# Mutating a nanobody against NapF

The target is the ferredoxin-type protein NapF from Pseudomonadota.

Target sequence: MTALVSRRNFLRGRFSPRTAPLRPPWALAEAVFLQACTRCGDCRTACPTRIIVGDSDGGGYPVLDFGAGECTFCAACVSACASGALHRVDEQSAWRVRASITAPCLAQRQVECRICADQCAAGAIAFLARPGGIAAPVVDTSRCTGCGACVAPCPTRAIRVA

Starting nanobody, numbered sequentially rather than by an antibody scheme: QVQLVESGGGLVRTGGSLRLSCAASGSTSNIINFKWYRQAPGLQREWIATIFFEDFVVYASSVEGRFTGSRENEETVYLYLNNLEPEDTAVYYCEVFERRSRRKYWGQGTQVTVSS

The predicted pose of the binder on its target:
């Protein structure tokens, strides 16, 4: 129950009410990940976009922060992970997380904005017409890779990856 | 310092089975995982399975469904090789990662030969 959203989590800019933090790509299931991860920081050092950080409130285990950039799925973090807490088999997908649009979105509030679609290399974000004339973004979860490229450019920080 | 001994290899007919074991000794209290690799003559070493604690095992697709890894205790793991084919002929190696030293240790390998 400690994963519920709290006032301190809001102040750190982390608004997820989820019980599990967002781990680097190809992380093992959370229980196994926690037992295998040595908290060495090698995945953080290896990440070329610098999106892997230590979670000081969560025991120092690695978490993602898309404020610095996006995941390019390069697997450098997996290659650096000697314990195997990050582990890729063949062409296994990195994760199942996807972007979602939340209430502060300008387009949902009838202010013209298409920045997230412009940033999405996967073509996963479409703008659908609605009453009132301003199209609103919808994420196609079948195309979204969860890369986080749309997060930092969003002017109201309306995009969550979970 | 960790020393590894693989055993259980041998000659077996196509369709047969073997059980390989990897026994660690020395400073073994912080072994995180055991990995199994194999190397056929003239080929690169191929990762085939990683055995974590509580029998959580990740397999390479080439052996999934035929090979089964298990962990007996903190120092010993097994790899059960089933429905063996001539292409499974290789030297099988065990590797451990030891948390405190952050070093990997390898054994000398055990030969598996699958005859037609």
């Amino acid at each position: 129950m400690t994963a519920l959203v709290s006032r301190r989590n809001f102040l750190r800019g982390r608004f997820s009410p989820r019980t599990a933090p967002l781990r680097p790509p190809w992380a093992l299931a959370e229980a196994v990940f926690l037992q295998a991860c040595t908290r060495c920081g090698d995945c953080r050092t290896a990440c070329p976009t610098r999106i892997i950080v230590g979670d000081s409130d969560g025991g120092g285990y690695p978490v993602l922060d898309f404020g610095a950039g996006e995941c390019t799925f390069c697997a450098a973090c997996v290659s650096a992970c000697a314990s195997g807490a990050l582990h890729r088999v063949d062409e296994q997908s990195a994760w199942r997380v996807r972007a979602s649009i939340t209430a502060p979105c300008l387009a949902q509030r009838q202010v013209e904005c298409r920045i997230c679609a412009d940033q999405c290399a996967a073509g996963a974000i479409a703008f659908l017409a609605r009453p009132g004339g301003i199209a609103a973004p919808v994420v196609d979860t079948s195309r979204c890779t969860g890369c986080g490229a749309c997060v930092a450019p969003c002017p109201t920080r309306a995009i969550r990856v979970a | 310092q960790v020393q590894l001994v693989e055993s259980g290899g041998g000659l077996v007919r196509t369709g047969g089975s073997l059980r390989l074991s990897c026994a660690a000794s020395g400073s073994t209290s912080n072994i995180i995982n055991f990995k199994w690799y194999r190397q056929a003559p003239g080929l690169q070493r191929e990762w085939i399975a990683t055995i974590f604690f509580e029998d959580f095992v990740v397999y390479a697709s080439s052996v999934e469904g035929r090979f089964t890894g298990s962990r007996e205790n903190e120092e010993t793991v097994y790899l059960y090789l089933n429905n063996l084919e001539p292409e499974d002929t290789a030297v099988y190696y065990c590797e451990v990662f030891e948390r405190r030293s952050r070093r990997k240790y390898w054994g000398q390998g055990t030969q598996v030969t699958v005859s037609s």

Every structure and binding effect described here is a computational prediction, not a measurement.

1. What does F52L+R99Y, in CDR2 and CDR3, do to the starting nanobody? It is predicted to diminish binding. In the parent sequence, Phe52 rests against the target's Leu28, Ala36, Gly84 and His87, while Arg99 lies on target Thr38, near the like charge of target Arg39. The variant cannot be placed reliably on NapF, so its contacts cannot show which mutation is responsible.

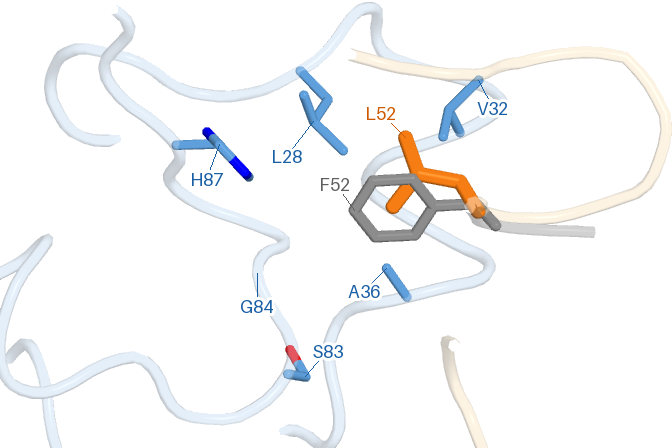
F52L, with the variant laid onto the parent's pose, showing the old side chain in gray, the new one in orange and target residues including Leu28, Ala36, Gly84 and His87 in blue. Throughout, dashed lines are the polar contacts of just the one model drawn; the text counts only contacts that most of the models share.

2. How does F56Y, which adds a hydroxyl in CDR2, fare? It is far superior by the score and becomes the parent sequence. Phe56 touches only the target's Val32, whereas Tyr56 also reaches Leu28 and Ala29 and hydrogen bonds to the Ala29 backbone. That bond probably anchors the ring against this nonpolar patch. Elsewhere, binder Lys104 gains contact with target Ala82.

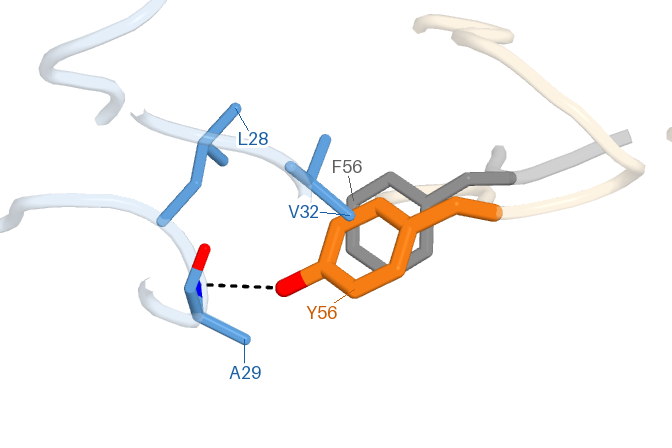
F56Y beside target Leu28, Ala29 and Val32.

3. What follows from Y59F+F97R, in CDR2 and CDR3? The pair is predicted to diminish binding sharply and is dropped. The binder's Tyr59 only grazes target Val89, but its Phe97 sits on target Ala82 and Ser83. Trading that ring for a charged chain may be costly, though the variant has no dependable pose and the two mutations are not separated.

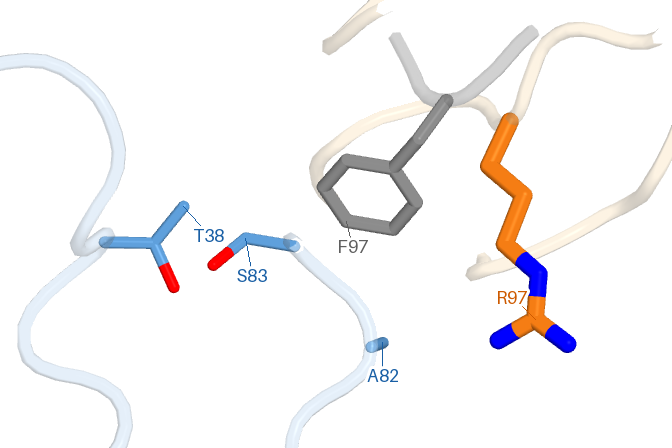
F97R beside target Thr38, Ala82 and Ser83.

4. Does V58L, one extra carbon in CDR2, make a difference? It is predicted to boost binding and is carried forward. Val58 meets the target's His87, while Leu58 spans both His87 and Val89, suggesting that the longer nonpolar chain covers this loop more fully. Binder Arg102 also picks up contact with target Cys40.

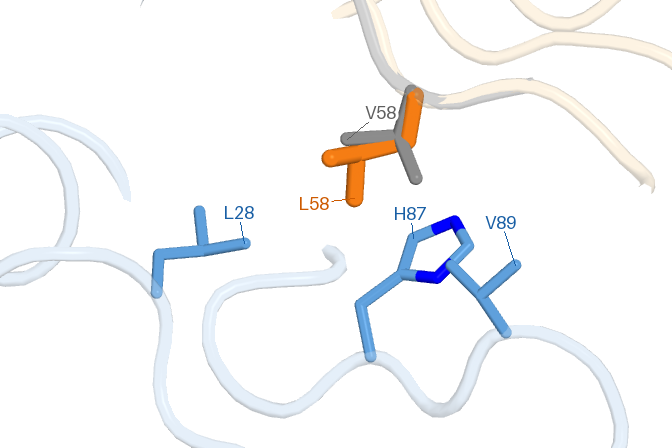
V58L, with the old binder laid onto the new pose, beside target Leu28, His87 and Val89.

5. What happens with T50A+F52Y, both in CDR2? This variant is superior by the score and takes over as the parent sequence. Thr50 touches and hydrogen bonds to target His87, whereas Ala50 has no lasting contact. Tyr52 also leaves His87, but keeps the target's Leu28, Val32, Ala36 and Gly84 and adds a hydrogen bond to the Gly84 backbone. Binder Phe53 gains target Val32, and binder Ile32 loses target Ser83. The new bond may outweigh the losses, but neither mutation can be credited alone.

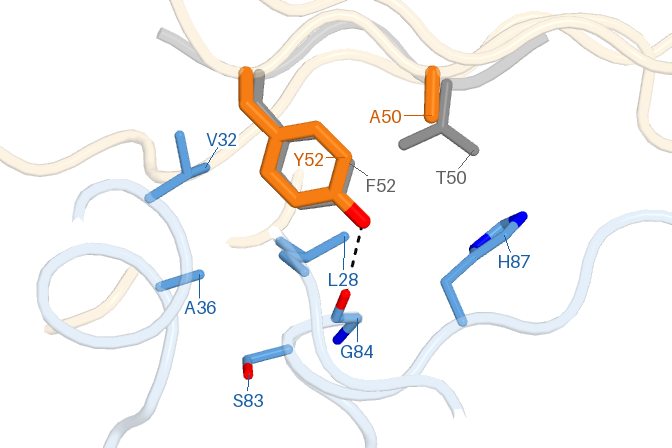
T50A+F52Y among target Leu28, Val32, Ala36, Ser83, Gly84 and His87.

6. How does a ring fare in CDR2 with L58Y? The variant is far inferior by the score, so leucine stays. Tyr58 retains the target's His87 and Val89 and extends to its Leu28. Meanwhile, binder Tyr56 loses both its contact with Leu28 and its hydrogen bond to target Ala29. The bulkier residue appears to crowd a valuable neighbor out of place.

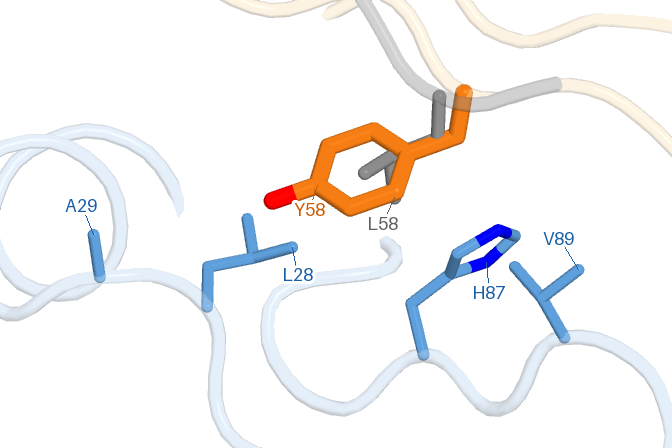
L58Y beside target Leu28, Ala29, His87 and Val89.

7. What is the effect of N33L in CDR1? Binding is predicted to diminish greatly, and the mutation is discarded. Asn33 hydrogen bonds to the backbone of target Ser83, while Leu33 merely brushes the target's Ser83 and Gly84. Leucine is similar in size but has no polar side-chain group, which points to the lost bond as the cause.

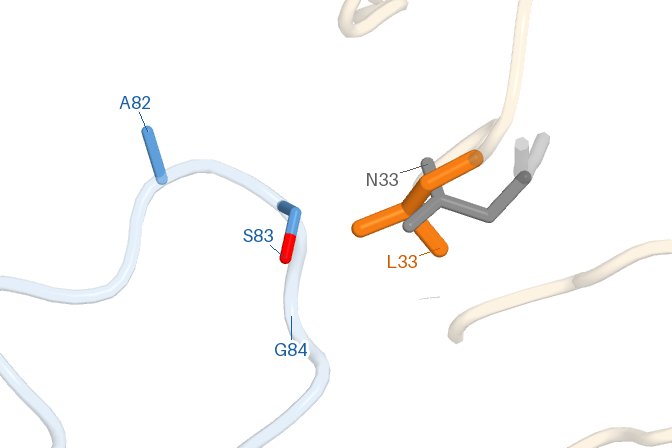
N33L beside target Ala82, Ser83 and Gly84.

8. What comes of F53S+F97M, replacing rings in CDR2 and CDR3? The result is inferior by the score and is not kept. Ser53 gives up the contacts Phe53 makes with the target's Val32 and Gln35. Met97 still lies on the target's Ala82 and Ser83, though a flexible chain may fit less snugly than a flat ring. Either mutation could account for the decline.

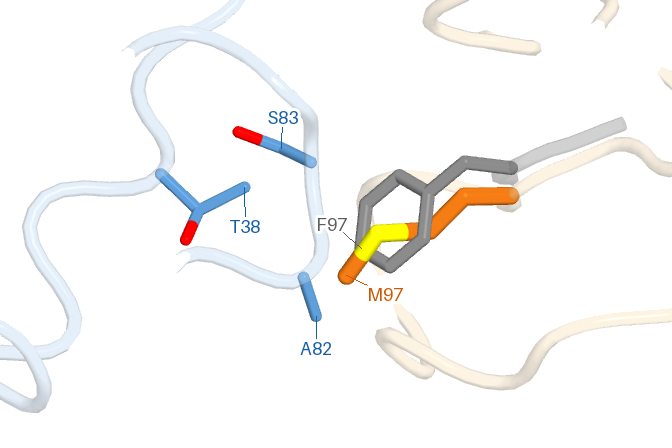
F97M beside target Thr38, Ala82 and Ser83.

9. How does Y56V, in CDR2, compare with the parent sequence? It is predicted to diminish binding, so tyrosine remains. Val56 holds on to target Val32 but loses the target's Leu28 and Ala29, along with the backbone hydrogen bond. Valine seems too short to span the patch, and it has no hydroxyl to offer.

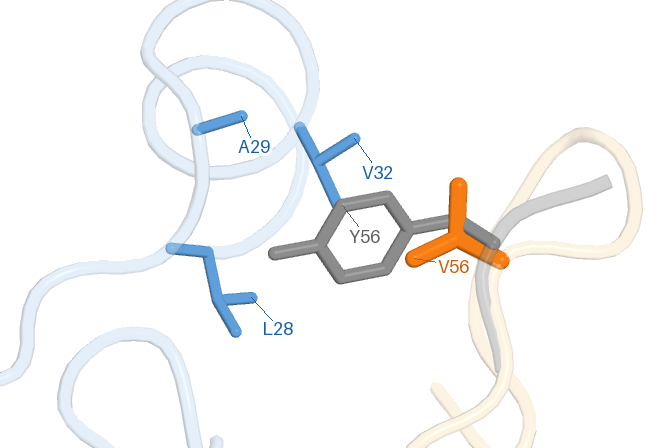
Y56V beside target Leu28, Ala29 and Val32.

10. What about I32L+F53Y, in CDR1 and CDR2? By the score this pair is inferior, and it is set aside. Leu32 touches target Ala36 just as isoleucine does, while Tyr53 keeps target Gln35 but loses target Val32. Binder Arg99 also loses its hydrogen bond to the backbone of target Cys37. Even conservative mutations can apparently disturb another loop, although it is unclear which does so here.

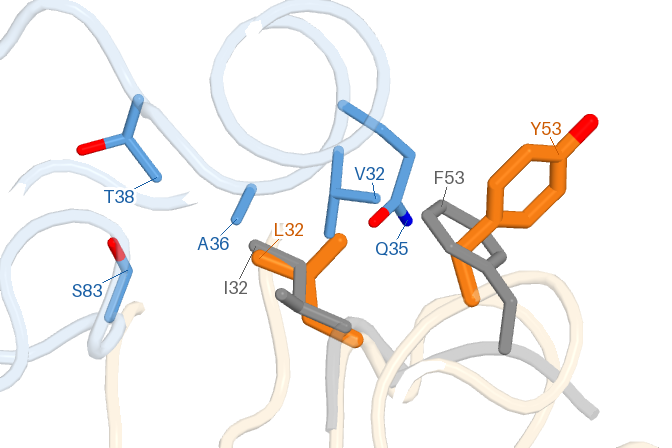
I32L+F53Y among target Val32, Gln35, Ala36, Thr38 and Ser83.

11. Does R102Y, in CDR3, alter the prediction? The variant is about level by the score, and the parent sequence stands. Arg102 only skims the target's Cys40 and Asp42, whereas Tyr102 settles against its Thr38 and Ala82 and hydrogen bonds to Asp42. Binder Arg99 gains contact with Thr38 too. The contacts do not explain why these additions bring no benefit.

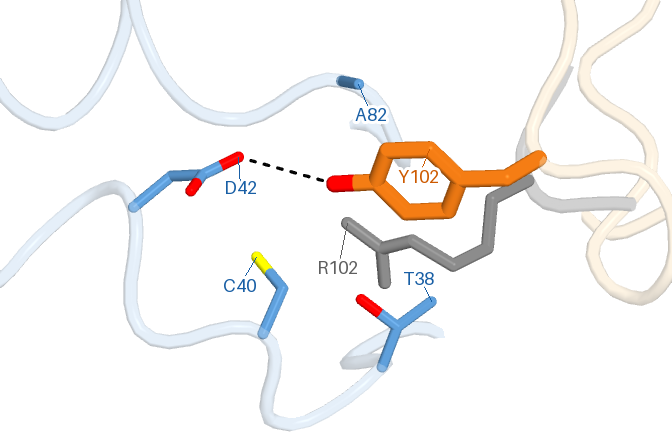
R102Y beside target Thr38, Cys40, Asp42 and Ala82.

12. What does the CDR3 mutation R99Y do alone? It is predicted to diminish binding and is not adopted. In the current parent sequence, Arg99 hydrogen bonds to the target backbone at Gln35 and Cys37. Tyr99 instead leans on target Thr38, and binder Phe53 loses target Val32. Arginine's reach and multiple hydrogen-bond donors probably suit this stretch of backbone better than a ring does.

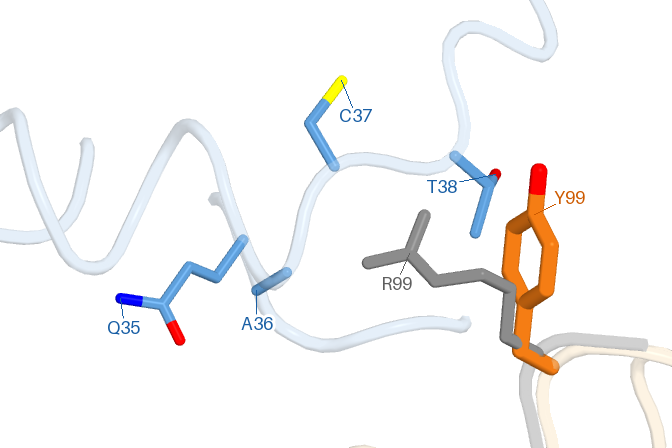
R99Y beside target Gln35, Ala36, Cys37 and Thr38.

13. How is an acidic residue received in CDR2 with Y52D? The variant is far inferior by the score and is rejected. Tyr52 nestles among the target's Leu28, Val32, Ala36 and Gly84 and bonds to the Gly84 backbone, but with Asp52 no trustworthy pose emerges. A short, charged side chain would likely leave this largely nonpolar site unfilled and be costly to bury.

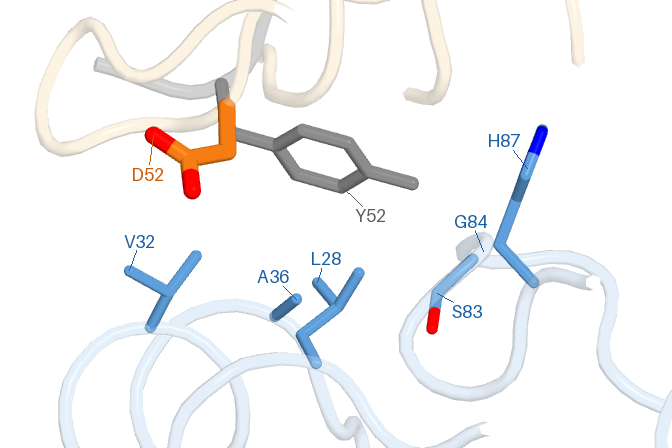
Y52D, with the variant laid onto the parent's pose, among target residues including Leu28, Val32, Ala36 and Gly84.

14. What happens when Y56S puts the hydroxyl on a shorter CDR2 side chain? Binding is predicted to diminish, and Tyr56 is retained. Ser56 touches only target Val32, giving up the target's Leu28 and Ala29 and the backbone bond, while binder Phe53 loses its own contact with Val32. The hydroxyl seems useful only when a long side chain delivers it to the backbone.

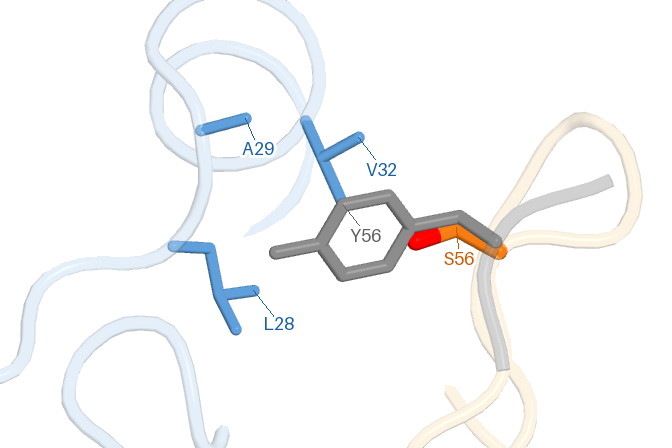
Y56S beside target Leu28, Ala29 and Val32.

15. Where does F97T, in CDR3, leave the design? It comes out far inferior by the score, so phenylalanine stays. Thr97 scarcely reaches the target's Ala82 and Ser83, which Phe97 covers. Binder Arg99 loses its bond to target Cys37, although binder Ile32 regains target Ser83. This single mutation suggests that bulk at position 97 both covers the target loop and steadies CDR3.

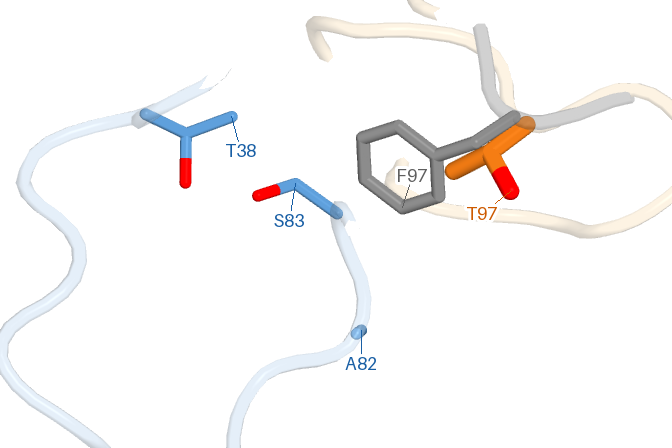
F97T beside target Thr38, Ala82 and Ser83.

16. What results from F53N+K104R, in CDR2 and CDR3? Predicted binding is essentially unchanged, and neither mutation is carried forward. Asn53 makes only glancing contact with the target's Val32 and Gln35, as does Arg104 with its Ala82, where the original residues sit more closely. Those closer contacts therefore seem to contribute little, unless the two mutations offset each other.

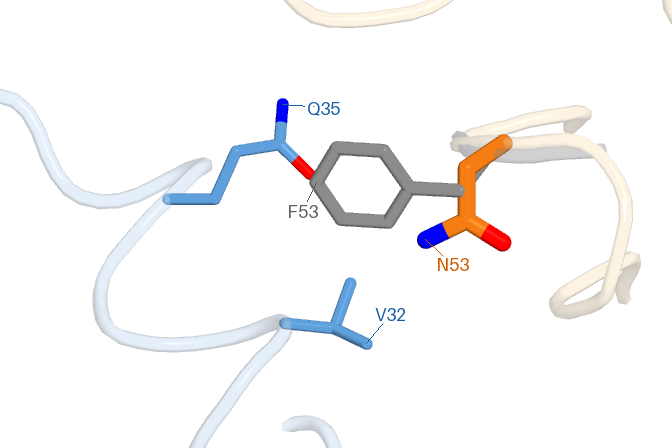
F53N beside target Val32 and Gln35.

17. How does Y52N+R102K, in CDR2 and CDR3, turn out? It is predicted to diminish binding severely and is dropped. The nanobody takes a different pose, in which Asn52 leaves the tyrosine's site, hydrogen bonds to the backbone of target Arg109 and touches target Gln110. Lys102 has no stable contact. Losing the ring is the likelier cause, given Y52D and the marginal contacts of Arg102, but this variant does not isolate it.

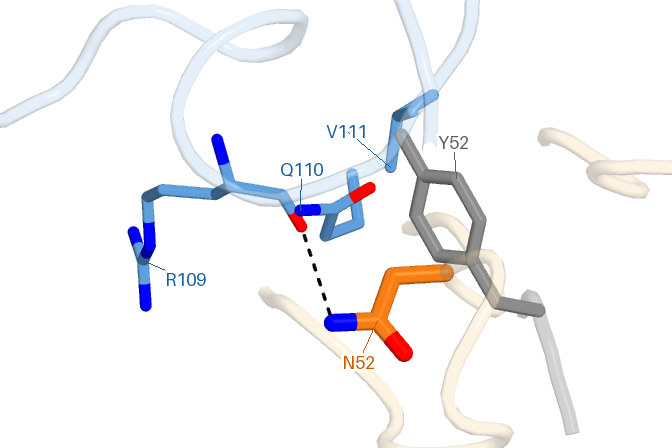
Y52N, with the old binder laid onto the new pose, beside target Arg109, Gln110 and Val111.

18. What does I32V+Y59H do in CDR1 and CDR2? By the score it is roughly equal to the parent sequence, which is kept. Val32 of the binder meets target Ala36 as Ile32 does, and His59, like Tyr59, only grazes target Val89. The similar contacts fit the similar outcome.

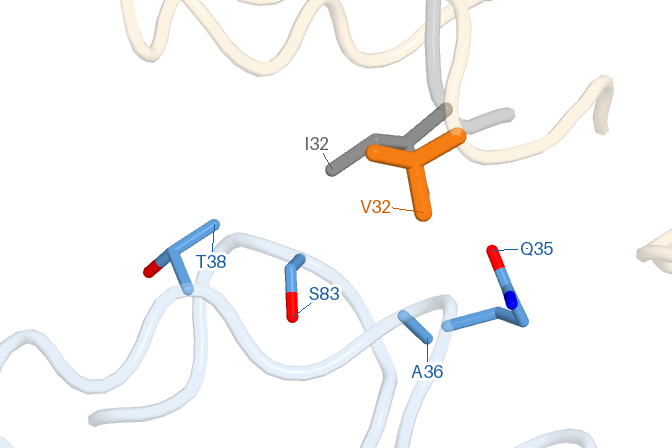
I32V beside target Gln35, Ala36, Thr38 and Ser83.

The best design overall is variant 5, which carries T50A+F52Y+F56Y+V58L. It is far superior to the starting nanobody by the score, and its interface is predicted with moderate confidence.

Final sequence: QVQLVESGGGLVRTGGSLRLSCAASGSTSNIINFKWYRQAPGLQREWIAAIYFEDYVLYASSVEGRFTGSRENEETVYLYLNNLEPEDTAVYYCEVFERRSRRKYWGQGTQVTVSS

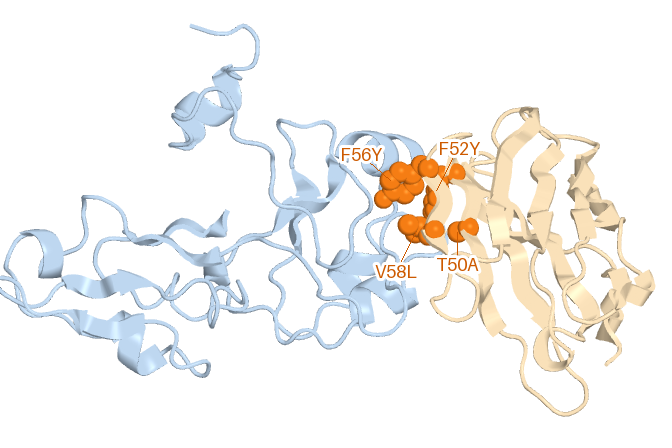
The whole final complex, with the target in pale blue, the binder in pale orange and the side chains that differ from the start as orange spheres.

What does NapF want from a binder? The predictions favor side chains that cover its nonpolar patches and hydrogen bond to its backbone. In CDR2, that means Tyr52 reaching target Gly84, Tyr56 reaching target Ala29, and a medium-sized Leu58 on the target's His87 and Val89. In the other loops, they favor a polar Asn33 for the backbone of target Ser83, a bulky Phe97 over target Ala82 and Ser83, and Arg99 for the target backbone at Gln35 and Cys37. The framework, never mutated here, adds Trp47 against target His87 and Val89, and Ser61 bonded to target Asp90.

Binder positions 32, 53, 59, 102 and 104 accept some substitutions with little predicted effect. The predictions argue against small or charged residues at 52, short ones at 56 and 97, leucine at 33, and tyrosine at 58 or 99. Extra contacts alone are no assurance of improvement, especially when they cost a neighbor its hydrogen bond to the target backbone.